# Interface review of a minibinder against a Variovorax DUF3658 protein

The target was a DUF3658 domain-containing protein from Variovorax.

Target sequence: MTSRFSVDFNELLERDLIMLSQTDFRKDINGSPVLLVEGLPIEVQEDNLYDDGTHEVLFARGVVEANSTGTWSHVKWCCRFDSEGFYDIAGSSVNEEICNTELSPAEGARVAKLSQAELALIDTALLSQVSDDWRKVARVVGMAMLSTRDLPSGVPDAFFAKRVRLLVESGQLESQGDLRRMRFSEIRRTSA

Starting binder sequence: MTKEELFKEFLISVILKLIEDFSLSEQIKILKEMEKADAEGLAEIFREAAELADKKDAERRKRQ

All structures and outcomes described here were predicted by computation, and none was measured in an experiment.

## Helix 1, the adjoining loop and helix 3

Round 1 introduced p.Leu11Val in binder helix 1, and predicted binding was greatly reduced against the starting design, the initial running best. Leu11 had rested against target Leu146, while the variant could not be placed reliably. Valine is shorter and less suited to a helix, so it may have weakened both the contact and the helix presenting it.

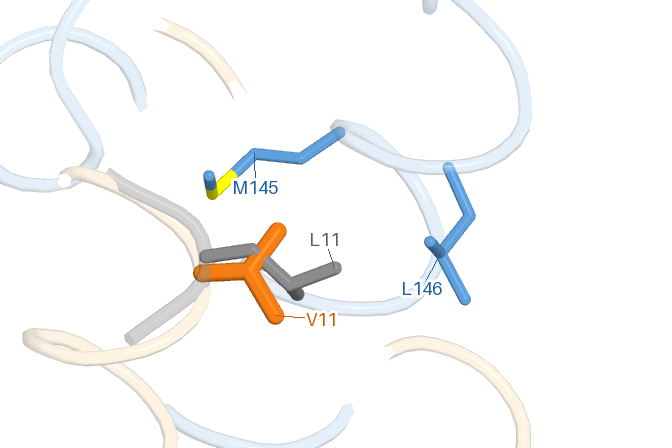
The p.Leu11Val variant overlaid on the earlier pose, with the old side chain gray, the new one orange, and target Met145 and Leu146 blue. Here and below, any dashes link polar atoms that lie close in one sampled model; the discussion ignores those that don't recur across predictions.

Round 2, p.Asp21Trp + p.Glu40Trp, gave a much poorer predicted binder. Loop residue Asp21 had touched target Phe184 and formed a salt bridge with Arg183, and Glu40 in helix 3 had paired with target Arg149. No dependable binding mode emerged. Trading two complementary charges for bulky rings was a plausible cause, though neither mutation was isolated.

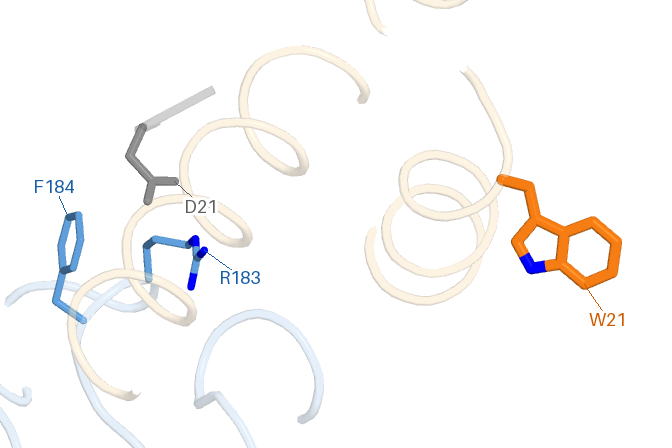
The p.Asp21Trp mutation overlaid on the earlier pose, beside target Arg183 and Phe184.

With p.Phe10Val in round 3, the modelled interface deteriorated sharply. The helix 1 phenylalanine had covered target loop residues Gly154, Val155 and Pro156, whereas valine met Met145. The binder shifted, its Leu18 losing contact with target Ala138 and its Asp21 no longer lying against Arg183. The broad ring probably helped hold the helix in register.

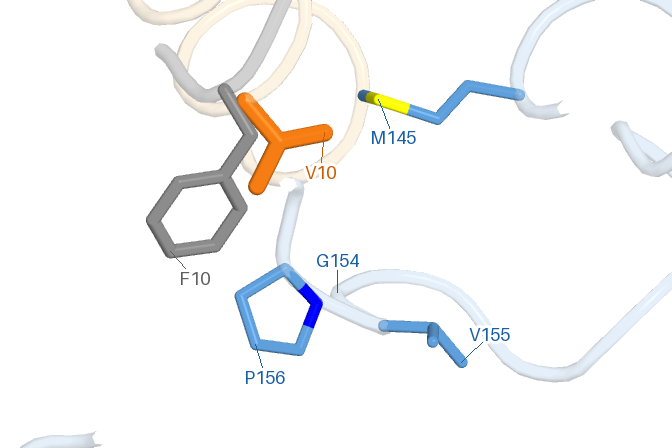
The p.Phe10Val site in the new pose, with target Met145, Gly154, Val155 and Pro156.

In round 4, p.Leu6Phe + p.Ala50Lys was predicted to be very harmful. Leu6 in helix 1 had only grazed target Gly154, and Ala50 in helix 3 had sat against target Arg139. The variant's placement was uncertain. Lysine would bring bulk and positive charge toward that arginine, but the phenylalanine may also have contributed.

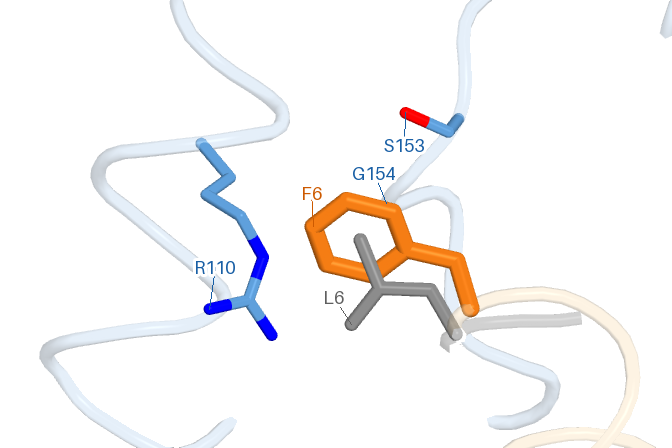
The p.Leu6Phe mutation overlaid on the earlier pose, near target Arg110, Ser153 and Gly154.

Round 5 combined p.Asp21His + p.Ser23Tyr in the loop and was predicted to diminish binding severely. His21 still touched target Phe184 but lacked the Arg183 salt bridge, and position 23 made no lasting contact before or after. The pose moved, and binder Lys17 and Glu20 lost their hydrogen bonds to target Asn100, suggesting that the disturbance spread into helix 1.

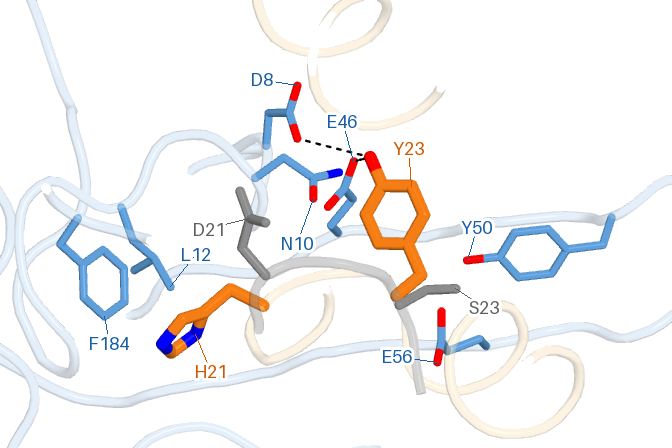
The p.Asp21His + p.Ser23Tyr sites in the new pose, with target residues including Asp8, Tyr50 and Phe184.

## Helix 3 and the middle of the interface

Round 6 placed p.Ala39Leu + p.Arg63Lys in helix 3, and predicted binding was heavily reduced. Ala39 had merely brushed target Arg149, as had Arg63 with target Asp8. The variant had no well-defined position on the target, and these faint contacts did not explain so large a loss.

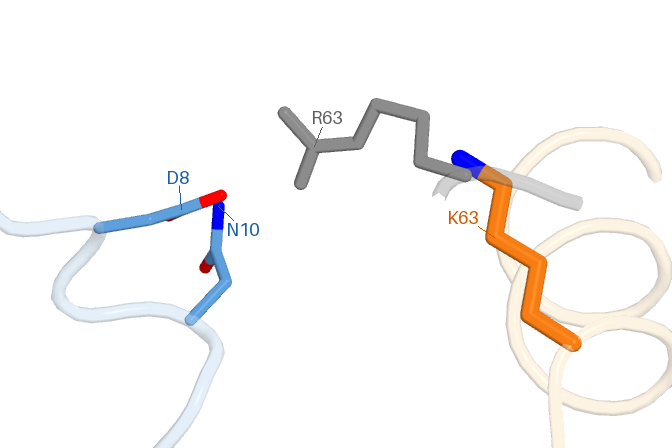
The p.Arg63Lys mutation overlaid on the earlier pose, near target Asp8 and Asn10.

The round 7 pair, p.Leu18Trp + p.Asp57Glu, made a far poorer predicted binder. Leu18 in helix 1 had contacted target Ala138 and hydrogen-bonded through its backbone to Arg183. Asp57 in helix 3 had formed salt bridges with target Lys136 and Arg183, close to the like-charged Glu186. No trustworthy pose resulted. Since glutamate kept the charge, crowding by tryptophan seemed the likelier cause, although the two effects were not separated.

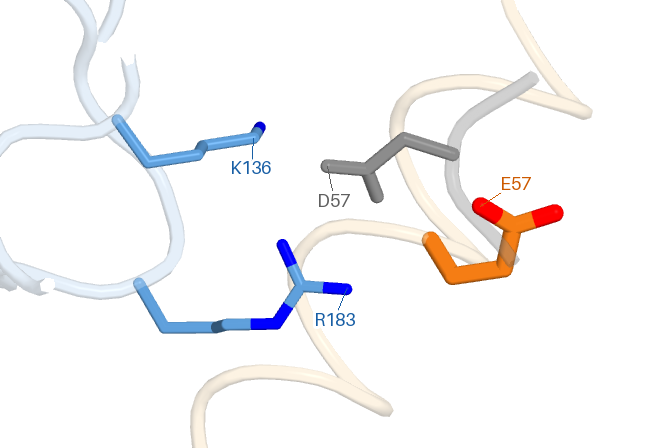
The p.Asp57Glu mutation overlaid on the earlier pose, with target Lys136 and Arg183.

In round 8, p.Phe10Ser + p.Val14Trp made the modelled interface deteriorate badly. Ser10 only skimmed the target surface that phenylalanine had covered. Trp14 kept valine's contacts with target Val141, Gly142, Met145 and Asp157, and added packing and a hydrogen bond to the backbone at Ala138. Binder Phe46 reached target Leu146, but binder Leu11, Leu18 and Glu20 lost interactions with Leu146, Ala138 and Asn100, respectively. The added contacts apparently could not offset these losses.

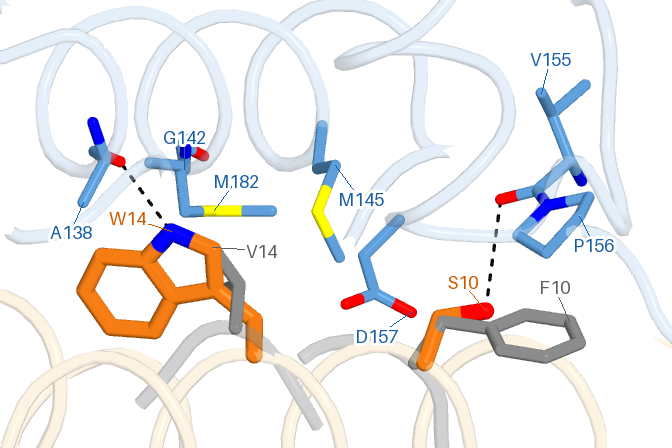
The p.Phe10Ser + p.Val14Trp sites, with target residues including Ala138, Gly142, Met145 and Pro156.

Round 9 tested p.Ala50Ile alone, which was predicted to be highly harmful. Alanine had fitted against target Arg139, while the isoleucine variant could not be positioned with confidence. Together with the earlier lysine variant, this suggested little room at position 50. The starting design remained the running best.

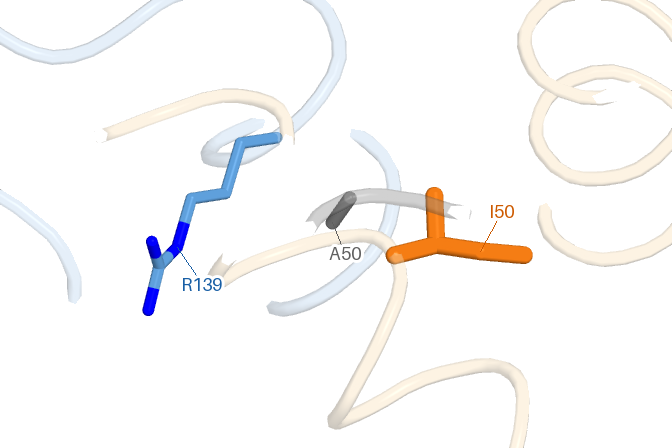
The p.Ala50Ile mutation overlaid on the earlier pose, beside target Arg139.

## Around target Arg183 and the Ala138 to Leu146 helix

Round 10 brought p.Glu20Gln + p.Phe46Met, and the modelled interface improved. Glu20, at the end of helix 1, had engaged target Asn100 and Arg181, whereas Gln20 lay against Arg183 and hydrogen-bonded to it. In helix 3, Met46 kept phenylalanine's contacts with target Gly142 and Met143 but exchanged Arg139 for Leu146.

The binder shifted, so that its Val14 gained target Ala138, its Leu18 gained Arg139 and its Asp21 paired with Lys136. It gave up the Lys17 hydrogen bond to target Asn100 and the Leu18 and Asp57 links to target Arg183. Flexible methionine may have eased this reseating, but neither mutation could be credited alone. Both were carried forward in the new running best.

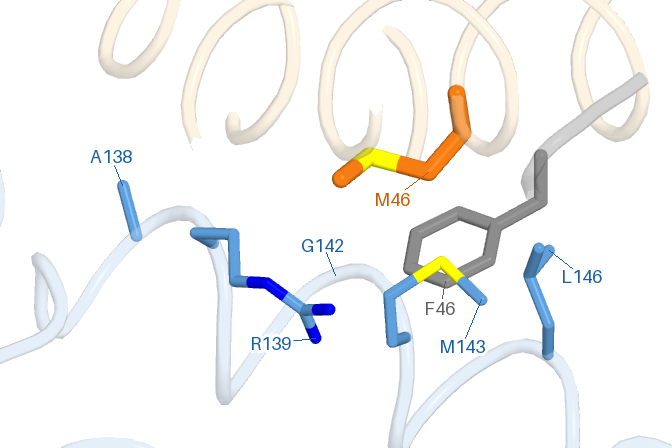
The p.Phe46Met site, with target Ala138, Arg139, Gly142, Met143 and Leu146.

After p.Asp21Gly in round 11, predicted binding was essentially unchanged. Glycine gave up the salt bridges to target Lys136 and Arg183. Binder Asp57 took over Lys136 and binder Leu24 reached target Tyr50, while binder Arg47 and Arg61 lost target Leu146 and Asp133. Charge pairs here seemed exchangeable. The mutation was not kept.

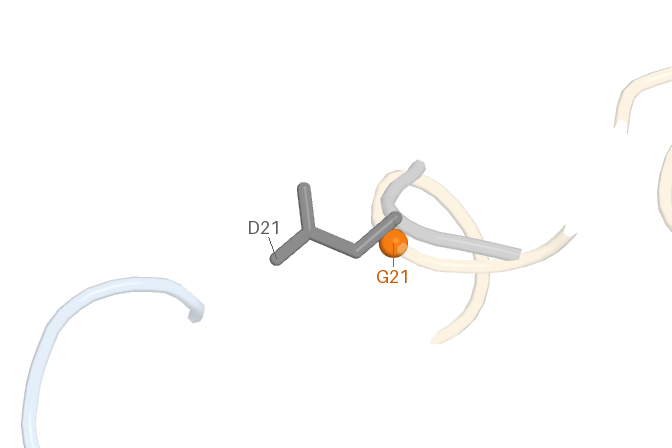
The p.Asp21Gly site in the new pose, with no target residue near enough to be drawn.

Round 12, p.Leu18Tyr, was predicted to diminish binding drastically. Leucine had nestled against target Ala138 and Arg139, and with tyrosine no convincing complex was obtained. As with the earlier tryptophan, a large aromatic side chain may not have fitted so close to the target helix.

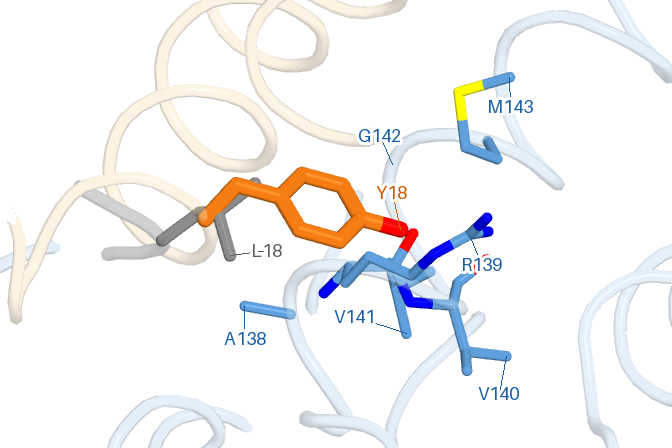
The p.Leu18Tyr mutation overlaid on the earlier pose, with target Ala138 through Met143.

With p.Gln20Ser + p.Met46Phe in round 13, predicted binding was much reduced. Ser20 lost the hydrogen bond to target Arg183 and scarcely reached it, while Phe46 touched target Arg139, Gly142, Met143 and Leu146. The pose shifted, restoring older contacts with target Arg183 and Phe184 but pulling binder Val14 off Ala138 and Val141, and binder Lys17 off Asn100. This supported the Gln20 and Met46 pair without revealing which mattered more.

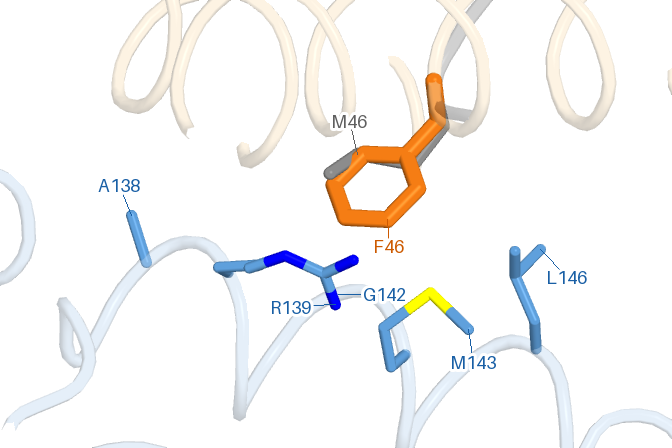
The p.Met46Phe site in the new pose, with target Ala138, Arg139, Gly142, Met143 and Leu146.

## The start of helix 1 and the helix 2 flank

In round 14, p.Leu6Thr + p.Phe7Gln yielded a substantially poorer predicted binder. In the running best, Leu6 lay against target Gly154 and Phe7 against target Arg149. The variant's binding mode was unresolved. Smaller, polar side chains probably removed useful nonpolar cover from this end of the interface.

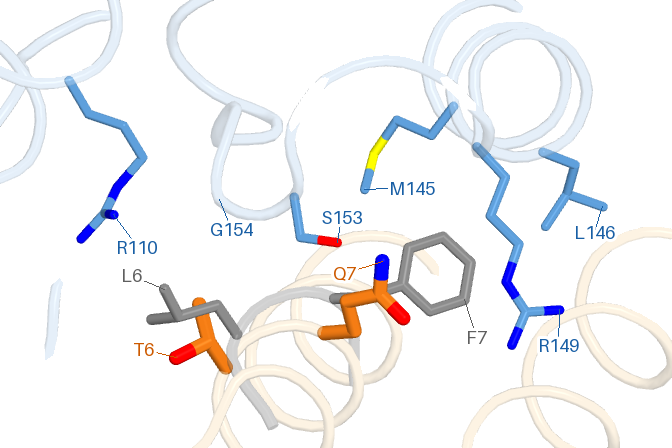
The p.Leu6Thr + p.Phe7Gln mutations overlaid on the earlier pose, with target residues including Leu146, Arg149 and Gly154.

Round 15 introduced p.Leu31Lys in helix 2 and was predicted to boost binding. Neither side chain contacted the target consistently, and binder Asp21 lost its salt bridge to target Arg183, so the contacts did not account for the gain. An effect on the binder's own fold was possible. The mutation joined the running best.

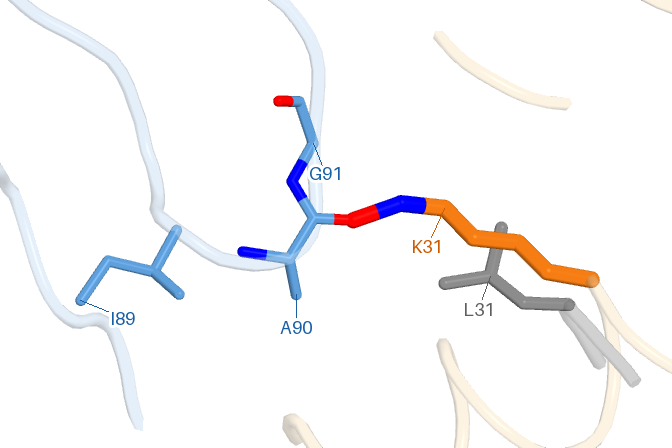
The p.Leu31Lys site, with target Ile89, Ala90 and Gly91.

## The whole interface

The best design overall carried p.Glu20Gln + p.Leu31Lys + p.Phe46Met. It was a far better predicted binder than the start, with a confidently modelled interface.

Final binder sequence: MTKEELFKEFLISVILKLIQDFSLSEQIKIKKEMEKADAEGLAEIMREAAELADKKDAERRKRQ

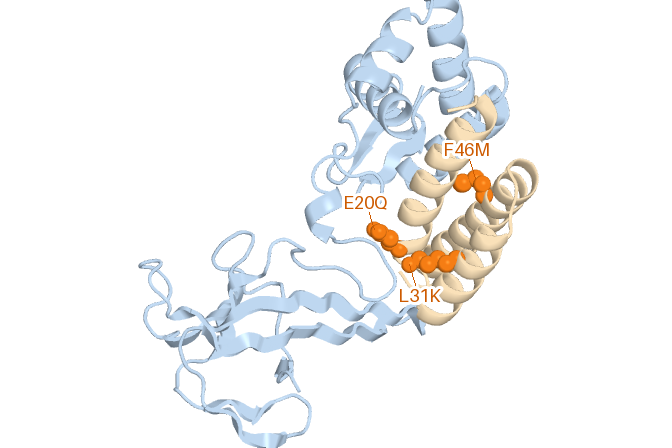
The final complex, with the target pale blue, the binder pale orange and the side chains from p.Glu20Gln + p.Leu31Lys + p.Phe46Met as orange spheres.

The predictions favored a closely fitted nonpolar face on binder helix 1: an aromatic ring at position 10 over target Gly154 to Pro156, leucine at 11 against Leu146, and leucine at 18 against Ala138 and Arg139. Binder Leu6, Phe7 and the compact Val14 completed that face, although they were only tested in paired mutations. On helix 3, the preference was for a small residue at 50 and for methionine at 46, the latter together with glutamine at 20 reaching target Arg183. Lysine was favored over leucine at 31, without steady target contact.

Around this core, the best model paired binder Lys17 with target Asp157, Glu40 with target Arg149, and Asp54 with target Arg135 and Arg139. None of these salt bridges was tested in isolation, and those of binder Asp21 appeared dispensable once Gln20 and Met46 were present.

The clearest changes to avoid were shrinking position 10 or 11 and enlarging position 18 or 50. Paired mutations also argued, less specifically, against polar residues at 6 and 7 and bulky rings at 14 or in the loop. Overall, the predictions favored side chains sized to keep both contacting helices seated on the target.